# Mutations at a nanobody's interface with the Gll1955 protein

The starting design is a nanobody (VHH) of 124 residues, modelled against the Gll1955 protein of *Gloeobacter*, possibly a single domain of it. Every structure and binding outcome described here comes from computation, not experiment.

Target sequence: MNAPPYSLAAKELANAEALQELIISLLVESLEEEQIDPEDIDLRQPLGSYGLSSVQALVLLGKLEKQVGFALSPTVLWNYPTIQALAGWLVEEIEAAAHRQEI

Starting design: QVQLQESGGGLEQAGDSLRLSCAASGLTSGVEVDGWFRQAPGKEREFVAYIIPELGDIYYTNSVKGRFTISRDNAKNTVYLQMNSLKPEDTAVYYCARGVFYDDPGGWSMEEYWGQGTQVTVSS

Predicted starting complex, target first:
Amino acid sequence: MNAPPYSLAAKELANAEALQELIISLLVESLEEEQIDPEDIDLRQPLGSYGLSSVQALVLLGKLEKQVGFALSPTVLWNYPTIQALAGWLVEEIEAAAHRQEI
Amino acid sequence: QVQLQESGGGLEQAGDSLRLSCAASGLTSGVEVDGWFRQAPGKEREFVAYIIPELGDIYYTNSVKGRFTISRDNAKNTVYLQMNSLKPEDTAVYYCARGVFYDDPGGWSMEEYWGQGTQVTVSS
């Protein structure tokens, strides 16, 4: 249920399911007092609808940046408000970053 | 509503320093995130740095870490970007931006405010 003690390898992060699980774990961690079952999380439901405040969302974003290894614009929380959308966008960004570094 | 005005851009040589300022006007009740972005000719606008004053969190894109410092003077409602060890690759129009997050039932909303940009040119 929890994310690994250390960040996922870059290759593993270019996987939508792995990113979804990572984001789920961060969401559950952020909402620890609600004791939400990860199995009950709907990937298509907006993150804010789980009771996540804007401050908690920004903290979650910071943790996500550490895992993926690059800074994320805070506007991604607005543009990609569900776990599915955010993970999908991240796959594209990680793949783009990996190609640039291979040159 | 918030209005942002950048200043401090100019022509510099590689290795020089330059400080950009972003004066903000207007009051908000939301959580503010202040950022700097830049856009070189023919390229997409890219994130440079942001600060979340309420959390004390600061983030930088990798290419500027150790060279650039973002800060905010809350009394003056002004955000700064100190740019040291400038490189020709830093040449761009620099934009300040403020995201304001409001908590609403069922989620949150965010309003974006952008400055008009200030040119920074670094020659080798």

Residues are numbered sequentially along each chain, not by an antibody scheme. The nanobody sits across a target helix and its neighbouring loops. In CDR1, Val31 touches target Val55, and Val33 lies against Leu58 and Pro74. In CDR2, Ile52, Leu55 and Tyr59 follow the helix, while Tyr50 hydrogen-bonds to target Glu65 and rests on Pro74. Framework Phe47 meets target Ala71.

CDR3 covers the start of the helix, where Phe101 and Asp103 meet target Ser54. Its Trp108 lies among target Leu47, Gly48, Leu52, Ala57 and Leu77, while Met110 and Glu112 reach Thr75. Each step mutates the binder and is compared with the current lead, the best design up to that point.

## The surface around target Leu58 and Pro74

Step 1 combines p.Tyr50Phe, p.Ile52Thr and p.Leu55Phe in CDR2, and the predicted effect is negative. The variant cannot be placed reliably, so its contacts are unknown. Phenylalanine lacks the hydroxyl that Tyr50 offers target Glu65, threonine gives Leu58 a more polar partner, and Phe55 adds bulk beside Val55 and Val59. Any of these could contribute.

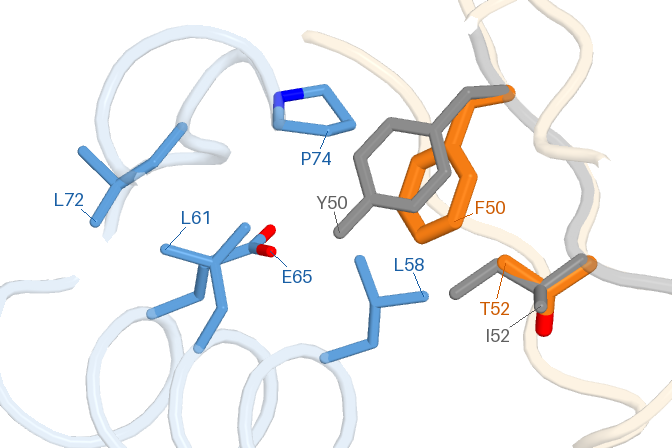
p.Tyr50Phe and p.Ile52Thr laid onto the earlier pose near target Leu58, Glu65 and Pro74, with old side chains gray, new ones orange and target residues blue. Throughout, dashed lines are the polar contacts of just the one model drawn; some don't hold up in repeat predictions, and the text doesn't count them.

In step 2, p.Gly99Leu in CDR3 is predicted to boost binding. Glycine makes no stable contact, whereas leucine reaches target Pro74 and Thr75. It probably fills vacant space with nonpolar surface suited to the proline ring and threonine methyl group. The variant becomes the current lead.

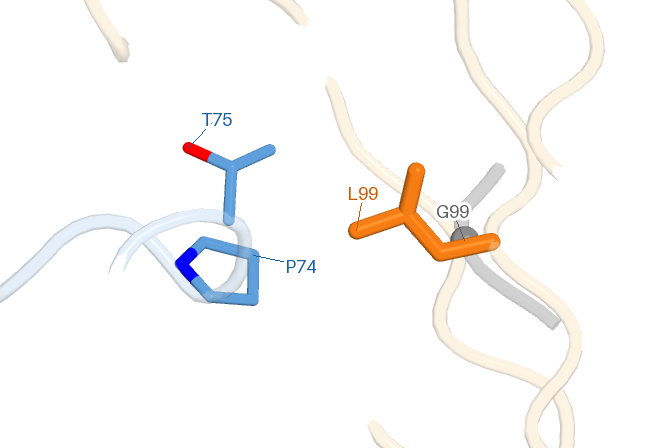
p.Gly99Leu with target Pro74 and Thr75.

## CDR3 and the margins of the interface

Step 3 brings p.Ser29Phe, p.Asp57Ser and p.Trp108Phe, with a positive predicted effect. Positions 29 (CDR1) and 57 (CDR2) have no lasting target contact before or after. Phe108 retains target Gly48 and Ala57, trading Leu47 and Leu52 for Ser54, while binder Val31 and Phe101 shift onto Leu58. A smaller ring may let the binder settle differently, although its contribution is not isolated. All three mutations are carried forward.

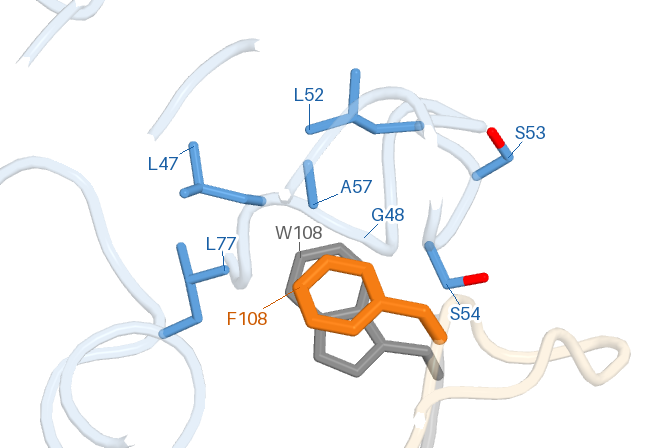
p.Trp108Phe among target Leu47, Gly48, Leu52, Ser54 and Ala57.

The CDR2 mutation p.Glu54Arg, in step 4, has an essentially neutral predicted effect. Both side chains only graze target Val55, so the reversed charge seems to find no partner. Framework Phe37 gains contact with target Pro74, but the current lead stays.

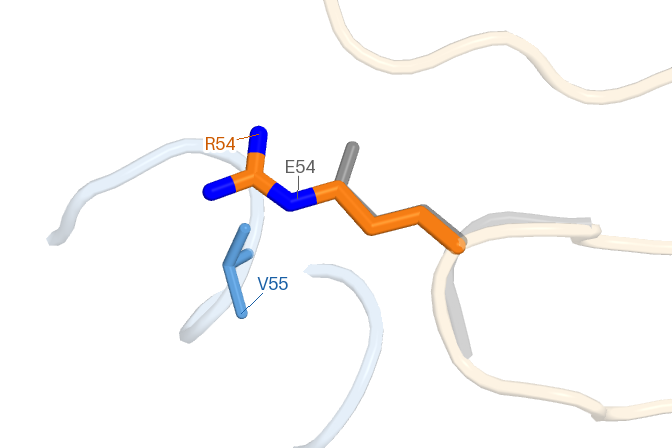
p.Glu54Arg beside target Val55.

Step 5 joins p.Glu32Ile, p.Glu54Arg and p.Glu111Thr, a set predicted to diminish binding sharply. No dependable pose emerges. Neither Glu32 in CDR1 nor Glu111 in CDR3 holds the target in the current lead, so the contacts do not explain the loss.

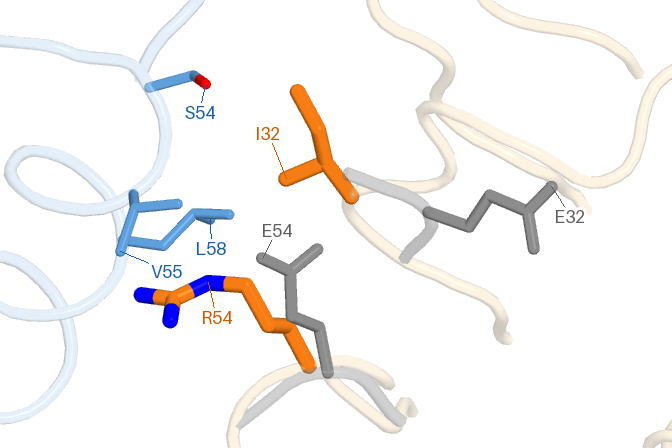
p.Glu32Ile and p.Glu54Arg laid onto the earlier pose near target Ser54, Val55 and Leu58.

For p.Met110Arg in step 6, the predicted effect is negative. Arginine lies against target Trp78, as methionine does. Binder Phe108 and Tyr50 gain contacts, but Leu99 loses target Thr75. An uncharged side chain may suit this spot better, since a partly buried charge is costly.

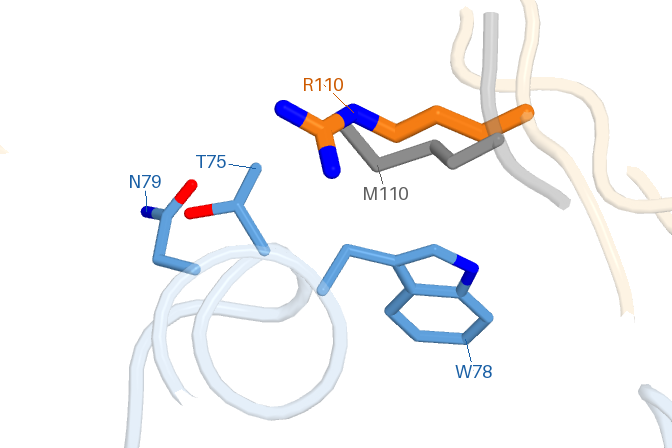
p.Met110Arg near target Thr75, Trp78 and Asn79.

Step 7, with p.Glu54Arg, p.Glu111Thr and p.Glu112Ala, leaves predicted binding about the same and is not retained. Arg54 again skims target Val55 and Phe37 reaches Pro74, while positions 111 and 112 form no stable contact. Because the first two mutations are tolerated here, p.Glu32Ile becomes the likeliest cause of the loss in step 5, perhaps through the shape of CDR1.

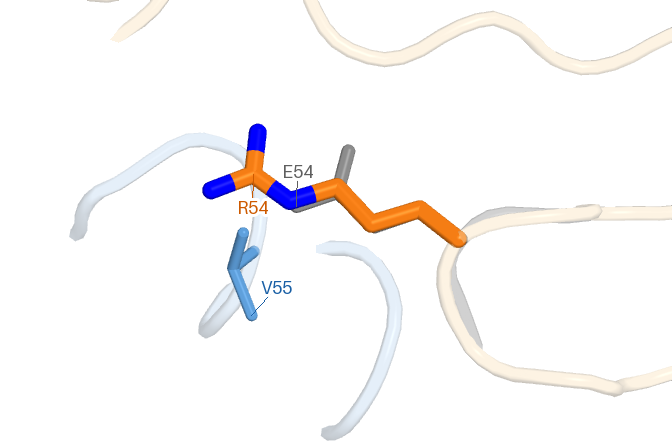
p.Glu54Arg next to target Val55.

In step 8, p.Glu54Arg, p.Asp104Val and p.Glu111Thr together are predicted to boost binding. None of these side chains gains a firm contact. Instead, the backbones of binder Gly106 and Phe108 form new hydrogen bonds with those of target Gly51 and Gly48, and Phe37 meets Pro74. Val104 may help CDR3 adopt this shape, and shedding acidic residues may suit an acidic target, but p.Asp104Val is never tested alone. This variant becomes the current lead.

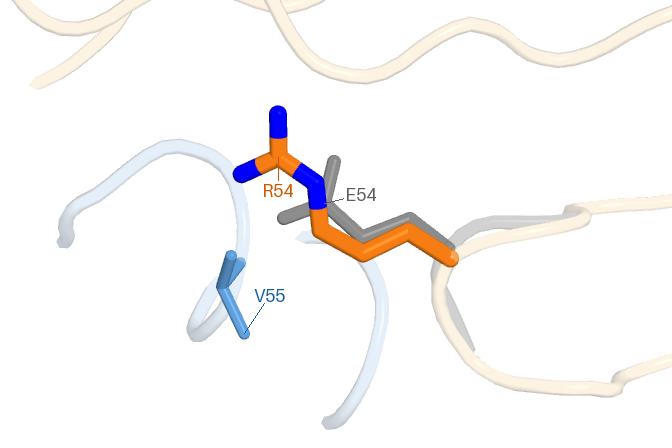
p.Glu54Arg with target Val55.

## The target loop from Leu47 to Ser53

Step 9 introduces p.Val33Trp, p.Phe108Tyr and p.Glu112Tyr, and the predicted effect is strongly negative. Tyr108 preserves the packing and backbone bonds of phenylalanine, and Tyr112 gains target Trp78. Trp33, however, exchanges target Leu58 for Ser73 while keeping Pro74, and binder Phe37 loses Pro74 and Thr75. Crowding by the large indole is plausible, although a poorly accommodated Tyr108 hydroxyl could also matter.

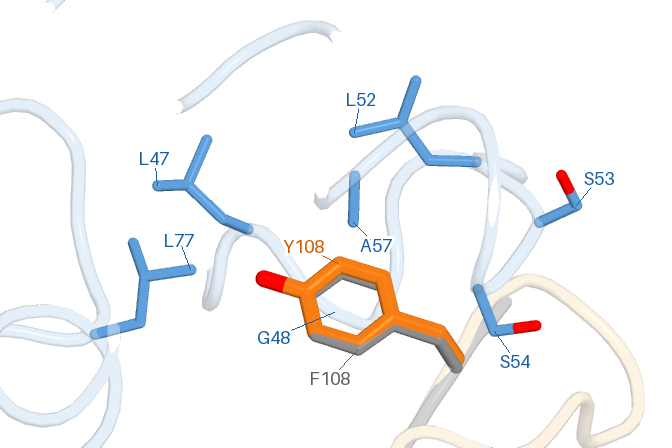
p.Phe108Tyr among target Leu47, Gly48, Leu52, Ser54 and Ala57.

The combination of p.Arg54Leu, p.Gly107Thr and p.Thr111Asn in step 10 is predicted to diminish binding. Position 54 remains marginal and position 111 stays clear of the target. Gly107 lightly brushes the target loop, whereas threonine presses on Gly48. The bond from binder Gly106 to Gly51 disappears, as does the contact of Phe101 with Leu77. A side chain here may disturb the close approach of the two backbones.

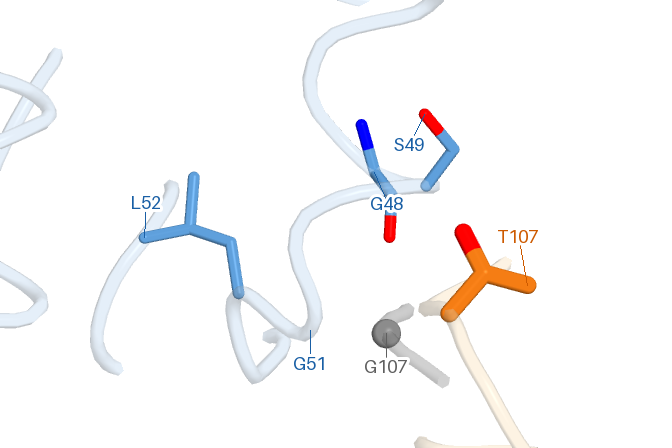
p.Gly107Thr beside target Gly48, Ser49, Gly51 and Leu52.

With p.Ile52Val, p.Gly107Tyr and p.Thr111Asn, step 11 has a large negative predicted effect. The shorter Val52 scarcely reaches target Leu58, which binder Val31 also loses. Tyr107 only grazes Gly48 and Ser49, and Asn111 makes no stable contact. Thinner cover of Leu58 and a distorted CDR3 may both contribute, despite new contacts further along CDR2.

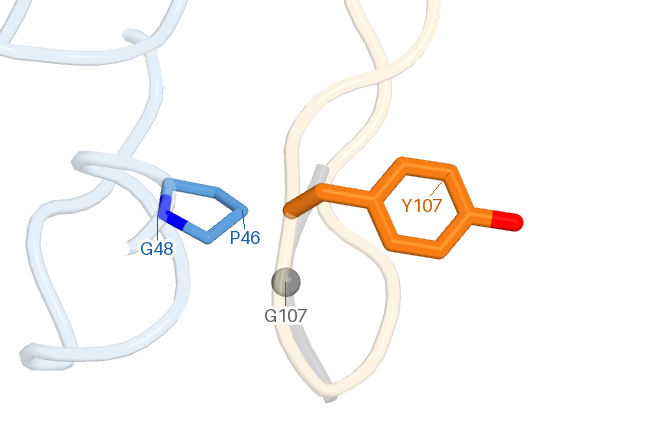
p.Gly107Tyr near target Pro46 and Gly48, with the old binder laid onto the new pose.

Step 12 makes p.Val33Ala, p.Phe108Trp and p.Thr111Tyr, which are predicted to diminish binding greatly. Ala33 loses target Leu58 and hardly meets Pro74, from which binder Phe37 and Phe47 also withdraw. Trp108 gains Ser53 and Leu77 but gives up Leu47, Gly48 and the backbone bonds. Tyr111 finds no partner. Alanine seems too small for its site, and tryptophan may be too large for this arrangement of CDR3.

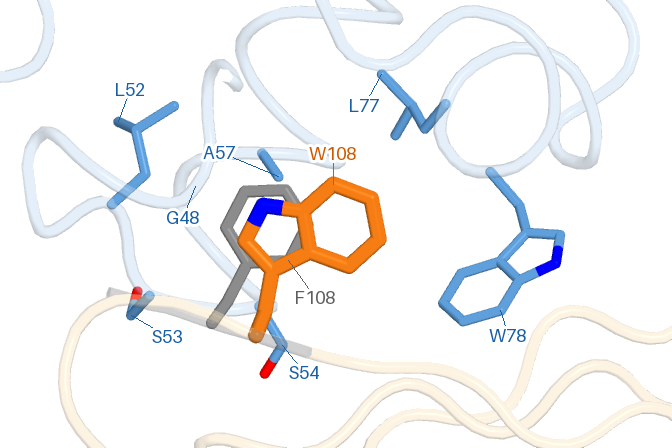
p.Phe108Trp among target Gly48, Leu52, Ser54, Ala57 and Leu77.

The mutations of step 13 are p.Val33Leu, p.Gly107Ser and p.Phe108Val, and their predicted effect is markedly negative. Leu33 keeps target Pro74 but not Leu58, and Ser107 merely brushes Gly48. Val108 abandons Leu47, Gly48, Leu52 and Ala57, lying instead by Ser53, Ser54 and Trp78, with a backbone hydrogen bond to the last. It probably cannot fill the ring's space. Notably, all three replacements for Val33 lose Leu58.

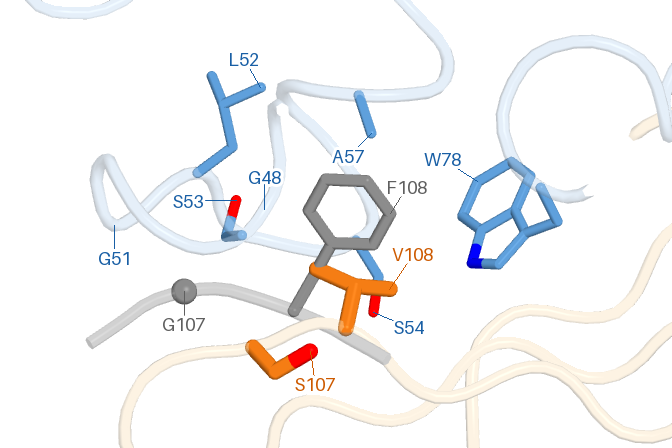
p.Phe108Val and p.Gly107Ser near target Gly48, Ser53, Ser54 and Trp78.

## The helix from Ser54 to Glu65 and its flanks

In step 14, p.Tyr59Phe, p.Phe101Leu and p.Gly106Arg are predicted to diminish binding substantially. Phe59 keeps the tyrosine's contacts with target Glu65 and Ala71. Leu101 holds Ser54 and Leu58 but falls short of Leu77, while Arg106 skims the target loop without the backbone bond to Gly51. These two CDR3 losses offer the likelier explanation.

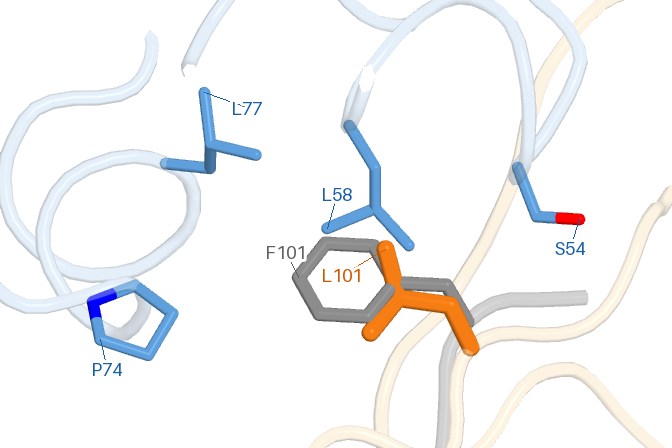
p.Phe101Leu with target Ser54, Leu58, Pro74 and Leu77.

Step 15 combines p.Tyr50Asn, p.Phe101Tyr and p.Asp103Leu, for a strongly negative predicted effect. The pose is too uncertain to read. Leucine cannot reproduce the hydrogen bonds of Asp103 to the side chain and backbone of target Ser54. Asparagine may be too short to reach Glu65, and Tyr101 would bring a hydroxyl near Leu58 and Leu77. Their shares cannot be separated.

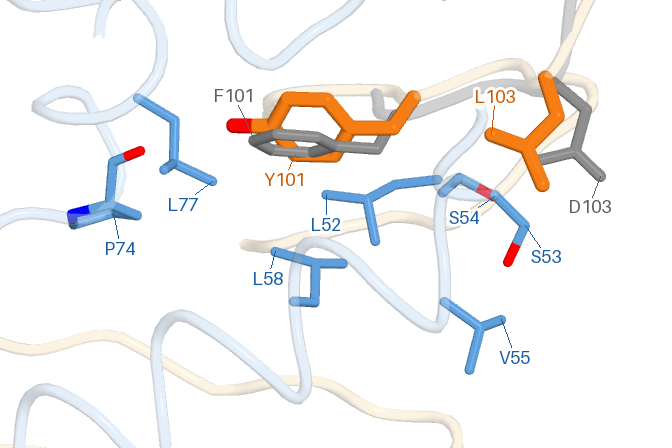
p.Phe101Tyr and p.Asp103Leu laid onto the earlier pose near target Ser53, Ser54, Leu58 and Leu77.

On its own, p.Tyr50Glu in step 16 is predicted to diminish binding severely. Glutamate still touches target Pro74 but loses the hydrogen bond to Glu65, a fellow acid likely to repel it. Framework Phe37 and Phe47 both lose Pro74. Tyrosine appears to supply both a hydrogen-bond donor and a ring that supports the surrounding packing, consistent with steps 1 and 15.

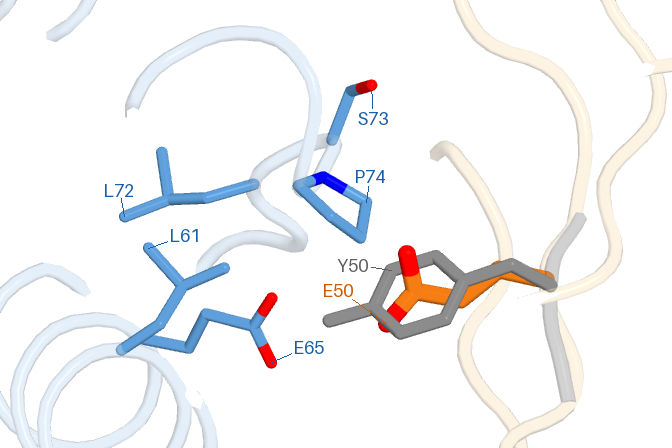
p.Tyr50Glu with target Glu65, Leu72 and Pro74.

Step 17 tests p.Phe108Leu alone, and the predicted effect is negative. Leucine retains target Gly48 and Ser54 and gains Ser53 and Trp78, but loses Leu47, Leu52, Ala57 and the backbone bonds to Gly48 and Leu52. Hydrophobicity alone seems insufficient, and the size and flat shape of the phenyl ring probably help seat CDR3.

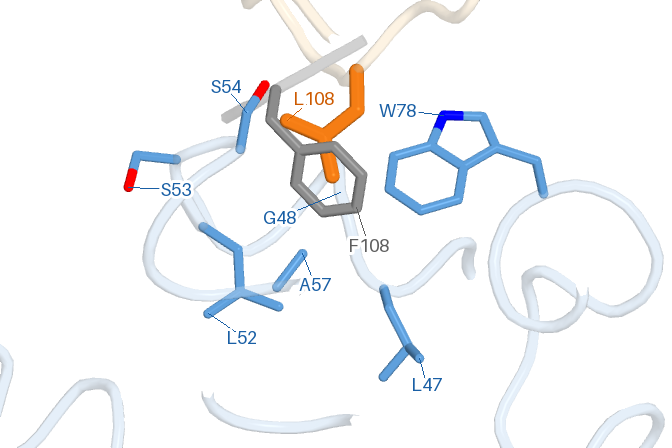
p.Phe108Leu among target Leu47, Gly48, Leu52, Ser54 and Trp78.

Taken together, p.Gly106Arg, p.Gly107Ser and p.Phe108Leu in step 18 are predicted to diminish binding. Arg106 lies against target Ser49 and hydrogen-bonds to its backbone, replacing the bond to Gly51. Ser107 grazes Gly48, while Leu108 meets Gly48, Ala57 and Trp78 without its backbone bonds. The new arginine contact apparently cannot make up for the lost pairing of the loops.

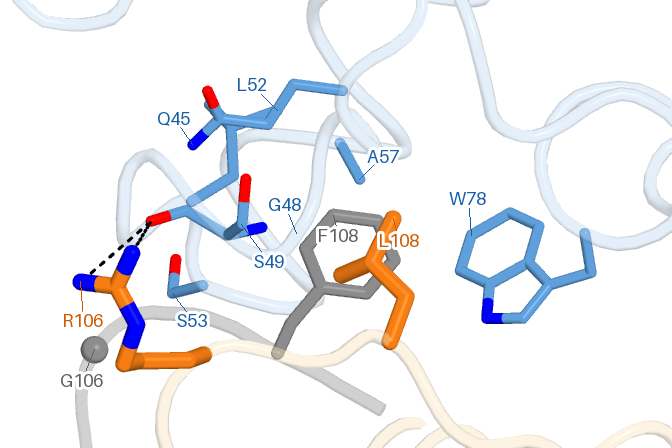
p.Phe108Leu and p.Gly106Arg near target Gly48, Ser49, Ala57 and Trp78.

For step 19, comprising p.Tyr59Asp, p.Gly107Glu and p.Thr111Ala, the predicted effect is large and negative. Asp59 keeps target Ala71 but puts a like charge beside Glu65, where tyrosine offers a neutral ring. Glu107 only brushes Gly48, and the backbone bond from Phe108 to Gly48 is lost. Ala111 stays clear of the target. Charge repulsion and a displaced CDR3 are both plausible causes.

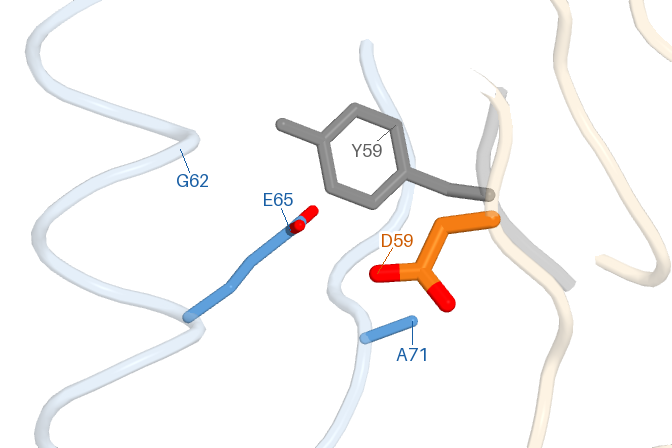
p.Tyr59Asp with target Gly62, Glu65 and Ala71.

## What the target wants from a binder

The best design overall comes from step 8 and carries p.Ser29Phe, p.Glu54Arg, p.Asp57Ser, p.Gly99Leu, p.Asp104Val, p.Trp108Phe and p.Glu111Thr. It is predicted to bind far better than the starting design, although confidence in its modelled interface is only moderate.

Final design: QVQLQESGGGLEQAGDSLRLSCAASGLTFGVEVDGWFRQAPGKEREFVAYIIPRLGSIYYTNSVKGRFTISRDNAKNTVYLQMNSLKPEDTAVYYCARLVFYDVPGGFSMTEYWGQGTQVTVSS

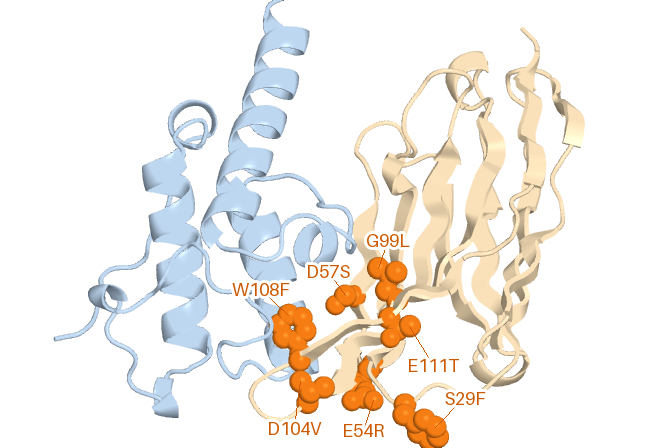
The whole final complex, with the target pale blue, the binder pale orange and side chains that differ from the start as orange spheres.

The predictions favor closely fitted nonpolar cover of target Leu58, Pro74 and Thr75. Binder Val33 and Phe101 bridge neighbouring surfaces, supported by Val31, Ile52, Leu99 and framework Phe37 and Phe47. Against the target's Leu47–Ser53 loop, they favor Phe108 preceded by glycines at 106 and 107, which lets the backbones pair. Tyr50 supplies a donor to target Glu65, Tyr59 a neutral ring beside it, and Asp103 hydrogen bonds to Ser54. Target Trp78 is better served by Met110 than by arginine.

Single mutations directly support Tyr50, Leu99, Phe108 and Met110, while the other preferences rest on combinations and contacts. Binder positions 54 and 111 appear tolerant. The predictions argue against acidic side chains near target Glu65, resizing Val33, adding side chains at 106 or 107, and replacing the ring at 108 with an aliphatic group. The Glu32 result also urges caution with residues that make no stable target contact.